# Side-chain requirements for a nanobody against a DUF6892 protein

A surface that mixes carboxylates with aromatic and aliphatic side chains poses a chemical problem: a binder must cover the nonpolar groups without stripping water from charges it cannot satisfy. The site examined here, on a DUF6892 domain-containing protein from Pseudomonadota, was of this kind. Structures and outcomes alike came from computational prediction, with nothing measured in an assay.

Target sequence: MNDNLKLLVLGWLYLEDEMIKSQLDNIHAMGFQDLIYGDNKKYAWFACIPEVRERILAIEISDKQLARVDYLSGECCDTHSMIMPNWDGTGDEFDLESFEGIEKLTNLKCLELLQLEKVIDGHKLLEMQLTEINSCEGLSDAIVIELERRGVVFS

Starting nanobody: EVQLVESGGGLVQAGGSLRLSCAASGRTSSILWMGWFRQAPGKERTFVARIDVRSGWTYYADSVKGRFTISRDNAKNTVYLQMNSLKPEDTAIYYCAALVFIGGGSFAIYWGQGTQVTVSS

The two are predicted to dock like this:
């Protein structure tokens, strides 16, 4: 699974899965944000904290947990806030570049609030059972036309 | 659009306490975190404390850890900064801030007007 896709999936599961929530809460409790906010800071104000990113991405997600993901939203950014506490939305550190592994989300129905301009494999969405794509940007016209023809609602 | 209104600033003696409030109005459902920054005369605005809306996680600058507590009223979109054991170095204009999702993968920080805190020695 693409790393930035996995971060979105974990952000959604934070709300829906108690084991994922517990693992993310445990990483937060390690206090790595002190590497930015502390007097002996290691990282700049707007930097990612690599130690947090590595630990979050090491979380294993079962097929049962993946099947619970029916929604991906750019608004579900708890994992982003842990990695980059002062992120102000102006960078591209969390933008999707690939849908690698999205086929594992067998019940995915909706994408929303995503920047997709850098995605190189947008045709993978044609293999999904999507019903809605809401307020997403950057998907190629050819992919949009075909998804609409298949009955996907864009808003 | 989100509007932020601070209150609770004032003059206090060293060792004293103050409680700041910040009420958010407008499109408050899109707020990701609320927090406090401060600016001393002739200096840059610096981070004080933040609370994340969904997780409830809190973050503090080292200079205020153990003395300041940020909290949020879940129902009212209001954050508080309880400031204990105040020092003259805490003298500043305190600004409420909110990170707001504005759509299309974009975020913006909204700022209040600020409230003065003065700590006399």
């Amino acid at each position: 699974m693409n790393d930035n896709l996995k971060l979105l999936v974990l952000g959604w599961l934070y709300l829906e899965d108690e084991m994922i929530k517990s693992q993310l809460d445990n990483i937060h409790a390690m206090g790595f944000q002190d590497l930015i906010y502390g007097d002996n800071k290691k990282y700049a104000w707007f930097a990612c904290i690599p130690e947090v990113r590595e630990r979050i991405l090491a979380i294993e997600i079962s097929d049962k947990q993946l099947a619970r993901v029916d929604y991906l939203s750019g608004e579900c950014c708890d994992t982003h806030s842990m990695i980059m506490p002062n992120w102000d939305g102006t960078g591209d550190e969390f933008d999707l570049e690939s849908f690698e592994g999205i086929e594992k989300l067998t019940n995915l129905k909706c994408l929303e609030l995503l920047q997709l301009e850098k995605v190189i494999d947008g045709h993978k969405l044609l293999e999904m059972q999507l019903t809605e794509i809401n307020s997403c940007e950057g998907l190629s016209d050819a992919i949009v036309i075909e998804l609409e023809r298949r009955g996907v609602v864009f808003s | 659009e989100v509007q932020l209104v601070e209150s609770g600033g004032g003059l206090v003696q060293a060792g004293g306490s103050l409680r700041l409030s910040c009420a958010a109005s407008g499109r408050t459902s899109s707020i990701l975190w609320m927090g406090w920054f401060r600016q001393a005369p002739g200096k840059e605005r610096t981070f004080v404390a933040r609370i994340d809306v969904r997780s409830g996680w809190t973050y503090y600058a080292d200079s205020v850890k153990g003395r300041f507590t940020i909290s949020r009223d879940n129902a009212k979109n209001t954050v508080y900064l309880q400031m204990n054991s105040l020092k003259p170095e805490d003298t500043a204009i305190y600004y409420c801030a909110a990170l707001v999702f504005i759509g299309g993968g974009s975020f913006a920080i909204y700022w209040g007007q600020g409230t003065q805190v003065t700590v006399s020695s």

Residues were numbered sequentially along each chain, without an antibody numbering scheme. Each variant carried one or two swaps in the nanobody and was compared with the incumbent, the best design up to that point.

## CDR2 and the target helices

The first variant combined R50K and Y59E. R50 had hydrogen-bonded to target Y37 and the P85 backbone, while Y59 lay against target H28, Q33 and Y37. Predicted binding was reduced. The variant could not be placed reliably on the target, and neither swap could be singled out.

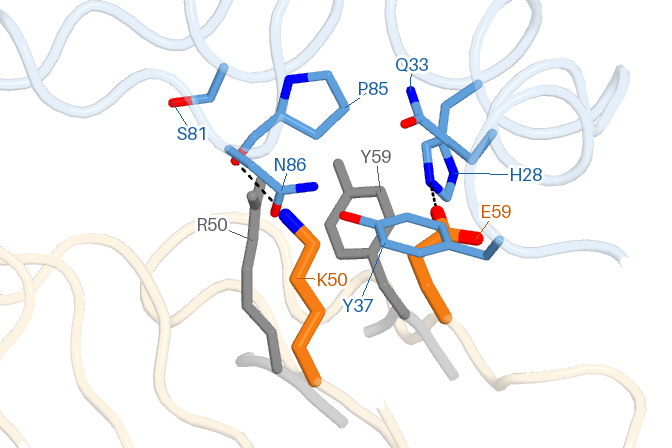
R50K and Y59E near target H28, Q33, Y37 and P85, with old side chains gray, new ones orange and target residues blue. The close-ups each come from a single predicted structure, whose polar contacts are dashed; only those that persist from model to model count as bonds in the text.

D52L and G103R replaced residues that had only grazed target S81 and L113, respectively. Predicted affinity increased greatly, and this variant became the incumbent. L52 packed against target D78 and S81, R103 formed a salt bridge with target E137, and binder S55 gained hydrogen bonds to target D78. Removing a carboxylate near that aspartate may have relieved repulsion, although the pairing left the credit uncertain.

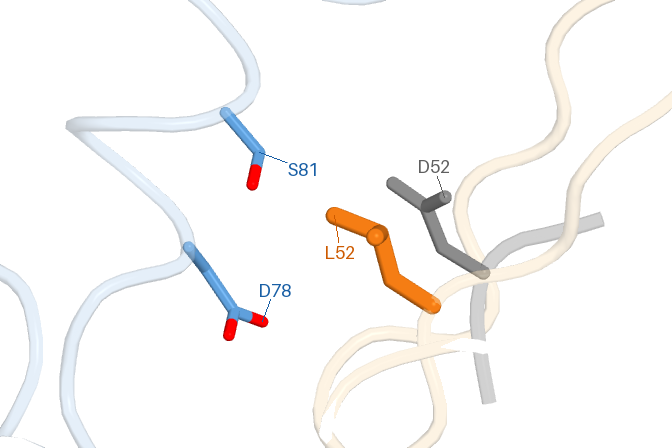
D52L beside target D78 and S81.

W57H was paired with T58N. W57 had contacted target Y14, L24, H28, D78 and M82 and hydrogen-bonded to D25, whereas T58 merely brushed target H28 and Q33. The variant ranked far lower and had no dependable pose. Loss of the broad indole surface was one plausible cause.

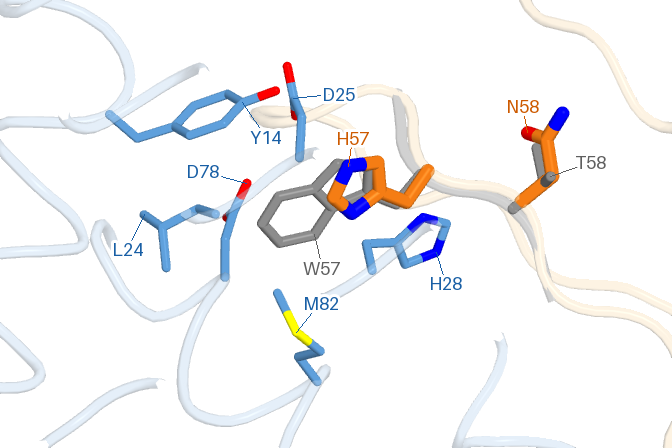
W57H and T58N overlaid on the earlier design's pose, among target Y14, D25, H28 and M82.

L52H and R54A came next. L52 had rested on target D78 and S81; R54 had hydrogen-bonded to the target G11 backbone, touched L15 and C76, and formed a salt bridge with D78. The pair was predicted to destabilize the complex severely. No reliable arrangement emerged to show which loss mattered more.

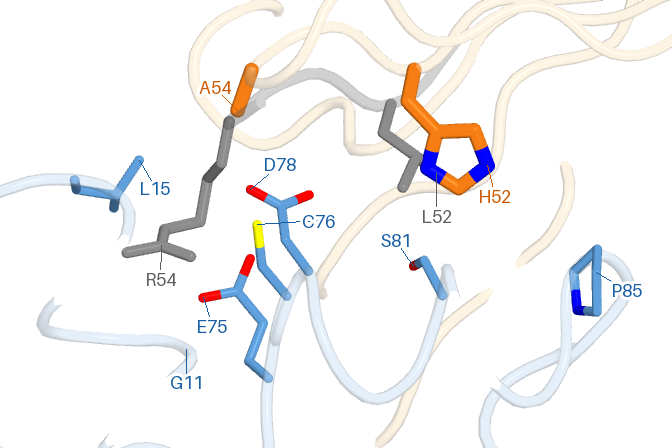
L52H and R54A with target G11, L15, C76, D78 and S81.

## CDR3 and CDR2 around the target's acidic residues

I102E and F107M altered CDR3, where I102 had no consistent partner and F107 lay on target W87 and G89. Predicted binding was improved, and both swaps were carried forward. M107 kept the same partners and E102 only skimmed target L113, so the contacts did not explain the gain.

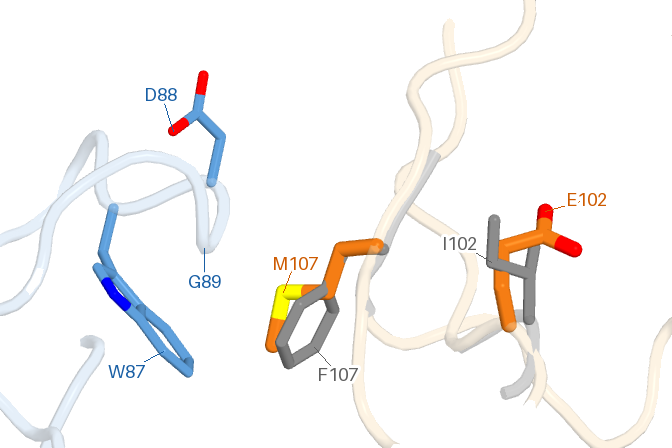
I102E and F107M, shown with target W87, D88 and G89.

R54E reversed the charge of the residue engaging target G11, L15, C76 and D78. Predicted affinity decreased sharply. Of those partners, glutamate retained only L15, and its negative charge was probably unwelcome near target E75 and D78.

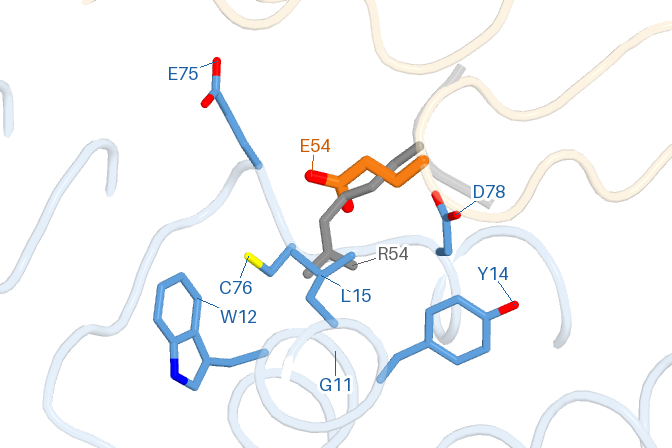
R54E among target G11, L15, E75, C76 and D78.

W57T put a small, branched side chain in place of the indole that spanned target Y14, L24, H28 and M82 and bonded to D25. The variant ranked far below the incumbent, with no trustworthy pose. This isolated the importance of W57, whose broad contact threonine presumably could not reproduce.

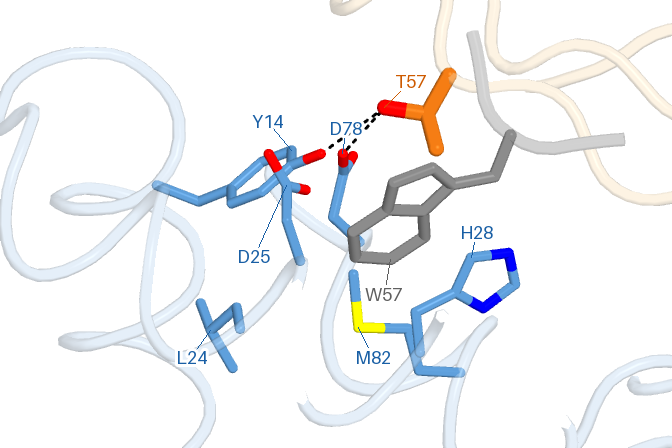
W57T facing target Y14, L24, D25, H28 and M82.

R54K exchanged one cation for another at the position contacting target G11, L15, C76 and D78. Predicted binding was reduced, though less than with glutamate. Lysine kept target L15 and formed a salt bridge with E75, but lost the other three partners. Charge alone thus seemed insufficient without arginine's reach and hydrogen-bonding geometry.

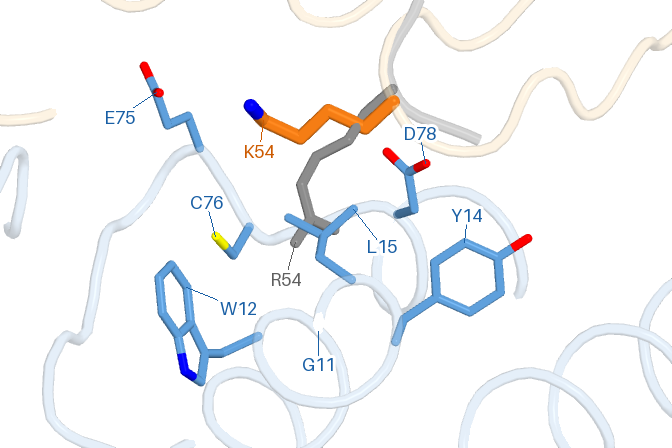
R54K with target G11, L15, E75, C76 and D78.

L52N substituted an amide of similar size for the leucine resting on target S81. The swap was expected to hurt considerably, even though N52 made a hydrogen bond to that serine. The bond may not have repaid the cost of desolvating an amide and giving up nonpolar packing.

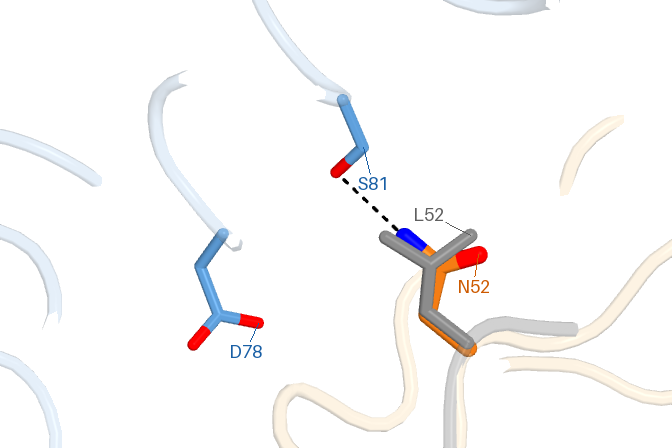
L52N next to target D78 and S81.

## CDR1 and CDR3 near target E75 and W87

L32K and M107F changed a leucine lying on target E75 and C77 and a methionine lying on target W87 and G89. Predicted affinity decreased greatly. The binding mode was uncertain, so there were no reliable contacts from which to apportion the loss.

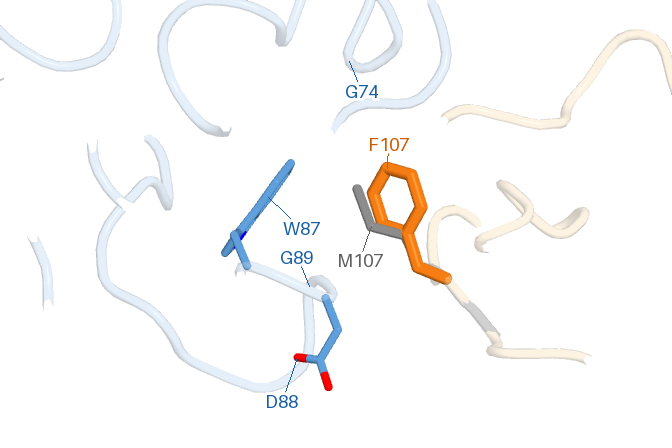
M107F overlaid on the earlier design's pose, near target W87, D88 and G89.

F101Y added a hydroxyl to the ring that contacted target G74, E75 and L113. Predicted binding was essentially unchanged, and the incumbent stayed. Tyrosine preserved the packing and added a hydrogen bond to the target L113 backbone, which perhaps only replaced bonds to water.

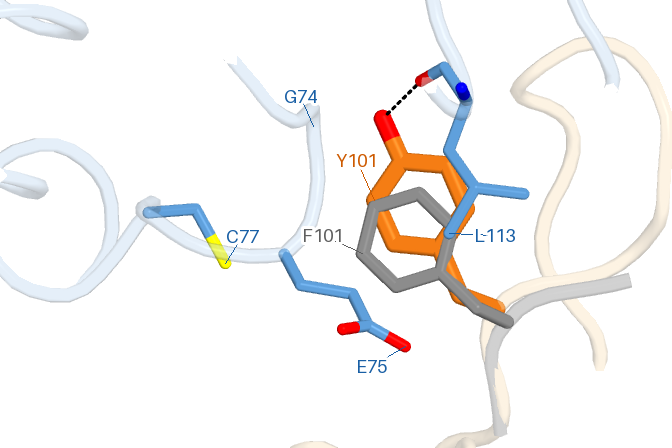
F101Y against target G74, E75 and L113.

L32F with M107F placed rings where aliphatic side chains had met target E75 and C77, and target W87 and G89, respectively. This variant ranked lower. F32 traded target E75 for D78 and S81, while binder F101 and F107 both joined it against target C77. Three rings may have crowded that spot, but the swaps were not separated.

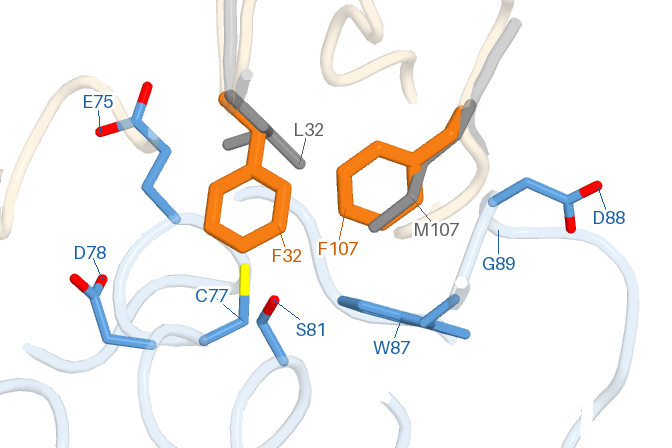
L32F and M107F around target C77, D78, S81 and W87.

F101I replaced the ring on target G74, E75 and L113 with a branched aliphatic group. It was predicted to stabilize the complex substantially and entered the incumbent. I101 kept all three partners, while binder R103 gained packing on target S135 and E137 and a hydrogen bond to the S155 backbone. The smaller side chain may have let CDR3 settle more closely. Binder R54 lost its salt bridge to target D78, suggesting that this ion pair was dispensable.

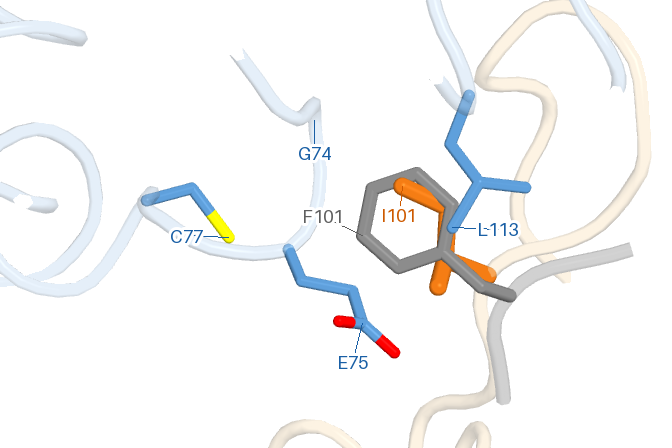
F101I against target G74, E75, C77 and L113.

## The target loops from P85 to E137

S55T was combined with G105L. S55 had touched target Y14 and hydrogen-bonded to D78 through both backbone and side chain; G105 lay lightly against target L113, L114, Q115 and S135. Predicted binding was greatly reduced. L105 made fuller contact, but T55 lost the bonds to target D78, and binder G104 lost its backbone bond to target Q115. Added bulk at either position could have disturbed the close approach those bonds required.

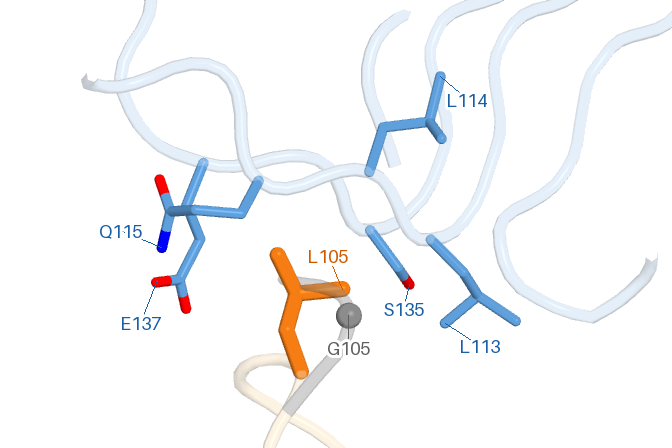
G105L beside target L113, L114, Q115, S135 and E137.

R50G and R103K replaced two arginines, the first bonded to target N86 and the P85 backbone, the second to target E137 and the S155 backbone. The variant ranked much lower. Neither replacement held a steady contact, so the loss could have arisen at either position.

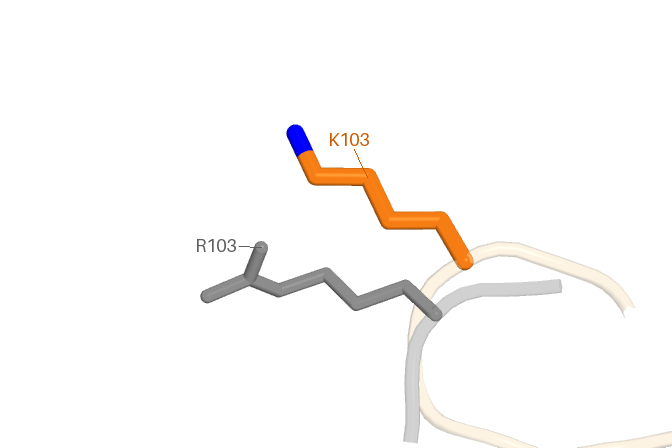
R103K with the old binder overlaid on the new pose and no target residue near enough to draw.

L99D and R103P altered a leucine packed against target D88 and the arginine engaging target S135, E137 and S155. Together they were expected to hurt badly, and no credible pose was obtained. Repulsion between aspartates and a proline-constrained loop were both possible causes.

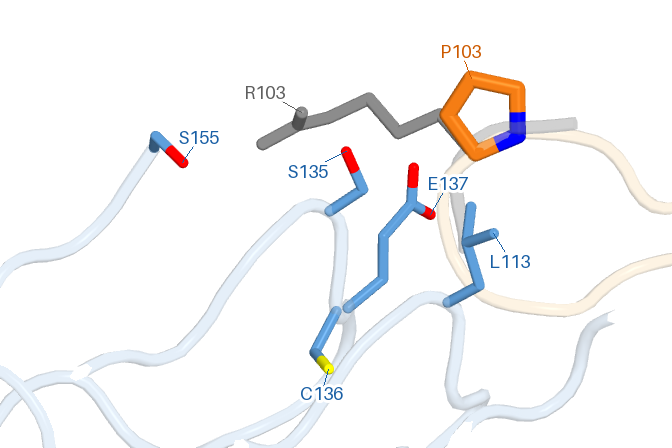
R103P near target L113, S135, E137 and S155.

I109F enlarged a residue that scarcely reached target D88. Predicted affinity remained about level, and the swap was not retained. The ring did pack on that aspartate, but nonpolar contact with a charged residue probably offered little.

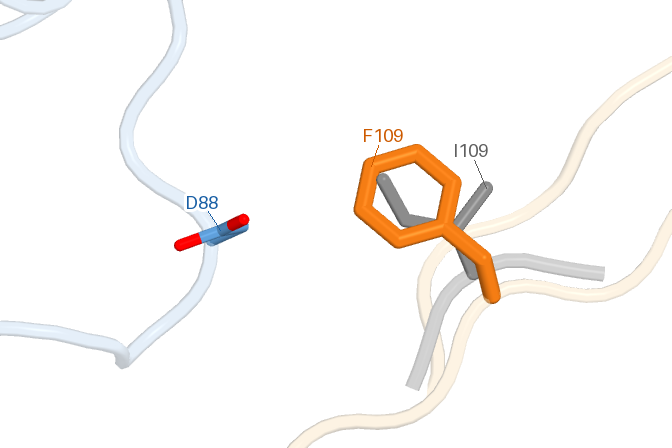
I109F beside target D88.

R103G and M107F restored two starting residues, where R103 had engaged target S135, E137 and S155, and M107 had covered target W87, D88 and G89. Predicted binding was about the same, leaving the incumbent in place. G103 only brushed the target, F107 kept target W87 and G89, and binder G104 lost its bond to target Q115. Unless the swaps offset each other, neither R103 nor M107 was essential, which pointed indirectly to D52L as the source of the early gain.

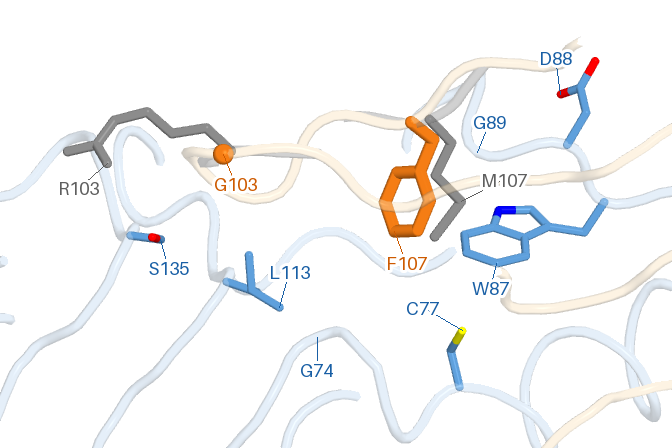
R103G and M107F with target W87, G89, L113 and S135.

## The interface as a whole

The best design carried D52L, F101I, I102E, G103R and F107M. It ranked far higher than the starting nanobody, and its interface was predicted with confidence.

Final sequence: EVQLVESGGGLVQAGGSLRLSCAASGRTSSILWMGWFRQAPGKERTFVARILVRSGWTYYADSVKGRFTISRDNAKNTVYLQMNSLKPEDTAIYYCAALVIERGGSMAIYWGQGTQVTVSS

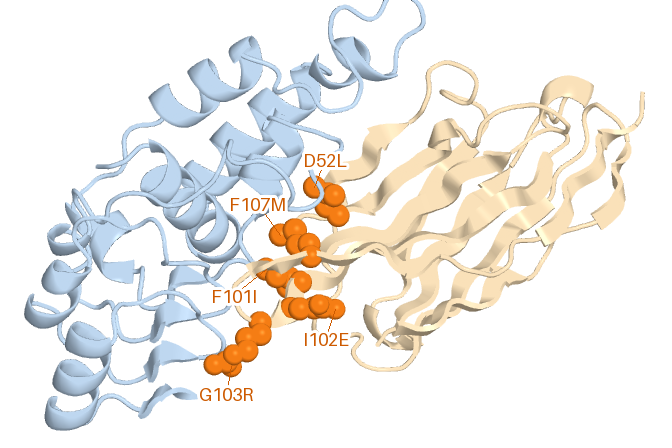
The final complex, with the target pale blue, the binder pale orange and side chains that differ from the start as orange spheres.

The predictions favored an interface anchored by CDR2. Single swaps supported nonpolar leucine at binder position 52 beside target D78 and S81, arginine at 54 reaching the target G11 backbone, and tryptophan at 57 across target Y14, L24, H28 and M82. In CDR3, they favored isoleucine over an aromatic ring at 101, against target G74, E75 and L113. The case for keeping binder L32, R50, S55, Y59, L99 and G105 was weaker, resting on paired swaps. Positions 103, 107 and 109 tolerated some change.

The predictions argued against a polar side chain at binder position 52, a shorter or acidic one at 54, and a small one at 57. They also gave little reason to add contacts for their own sake: on this target, an extra hydrogen bond or salt bridge appeared to matter less than a side chain of suitable shape and polarity.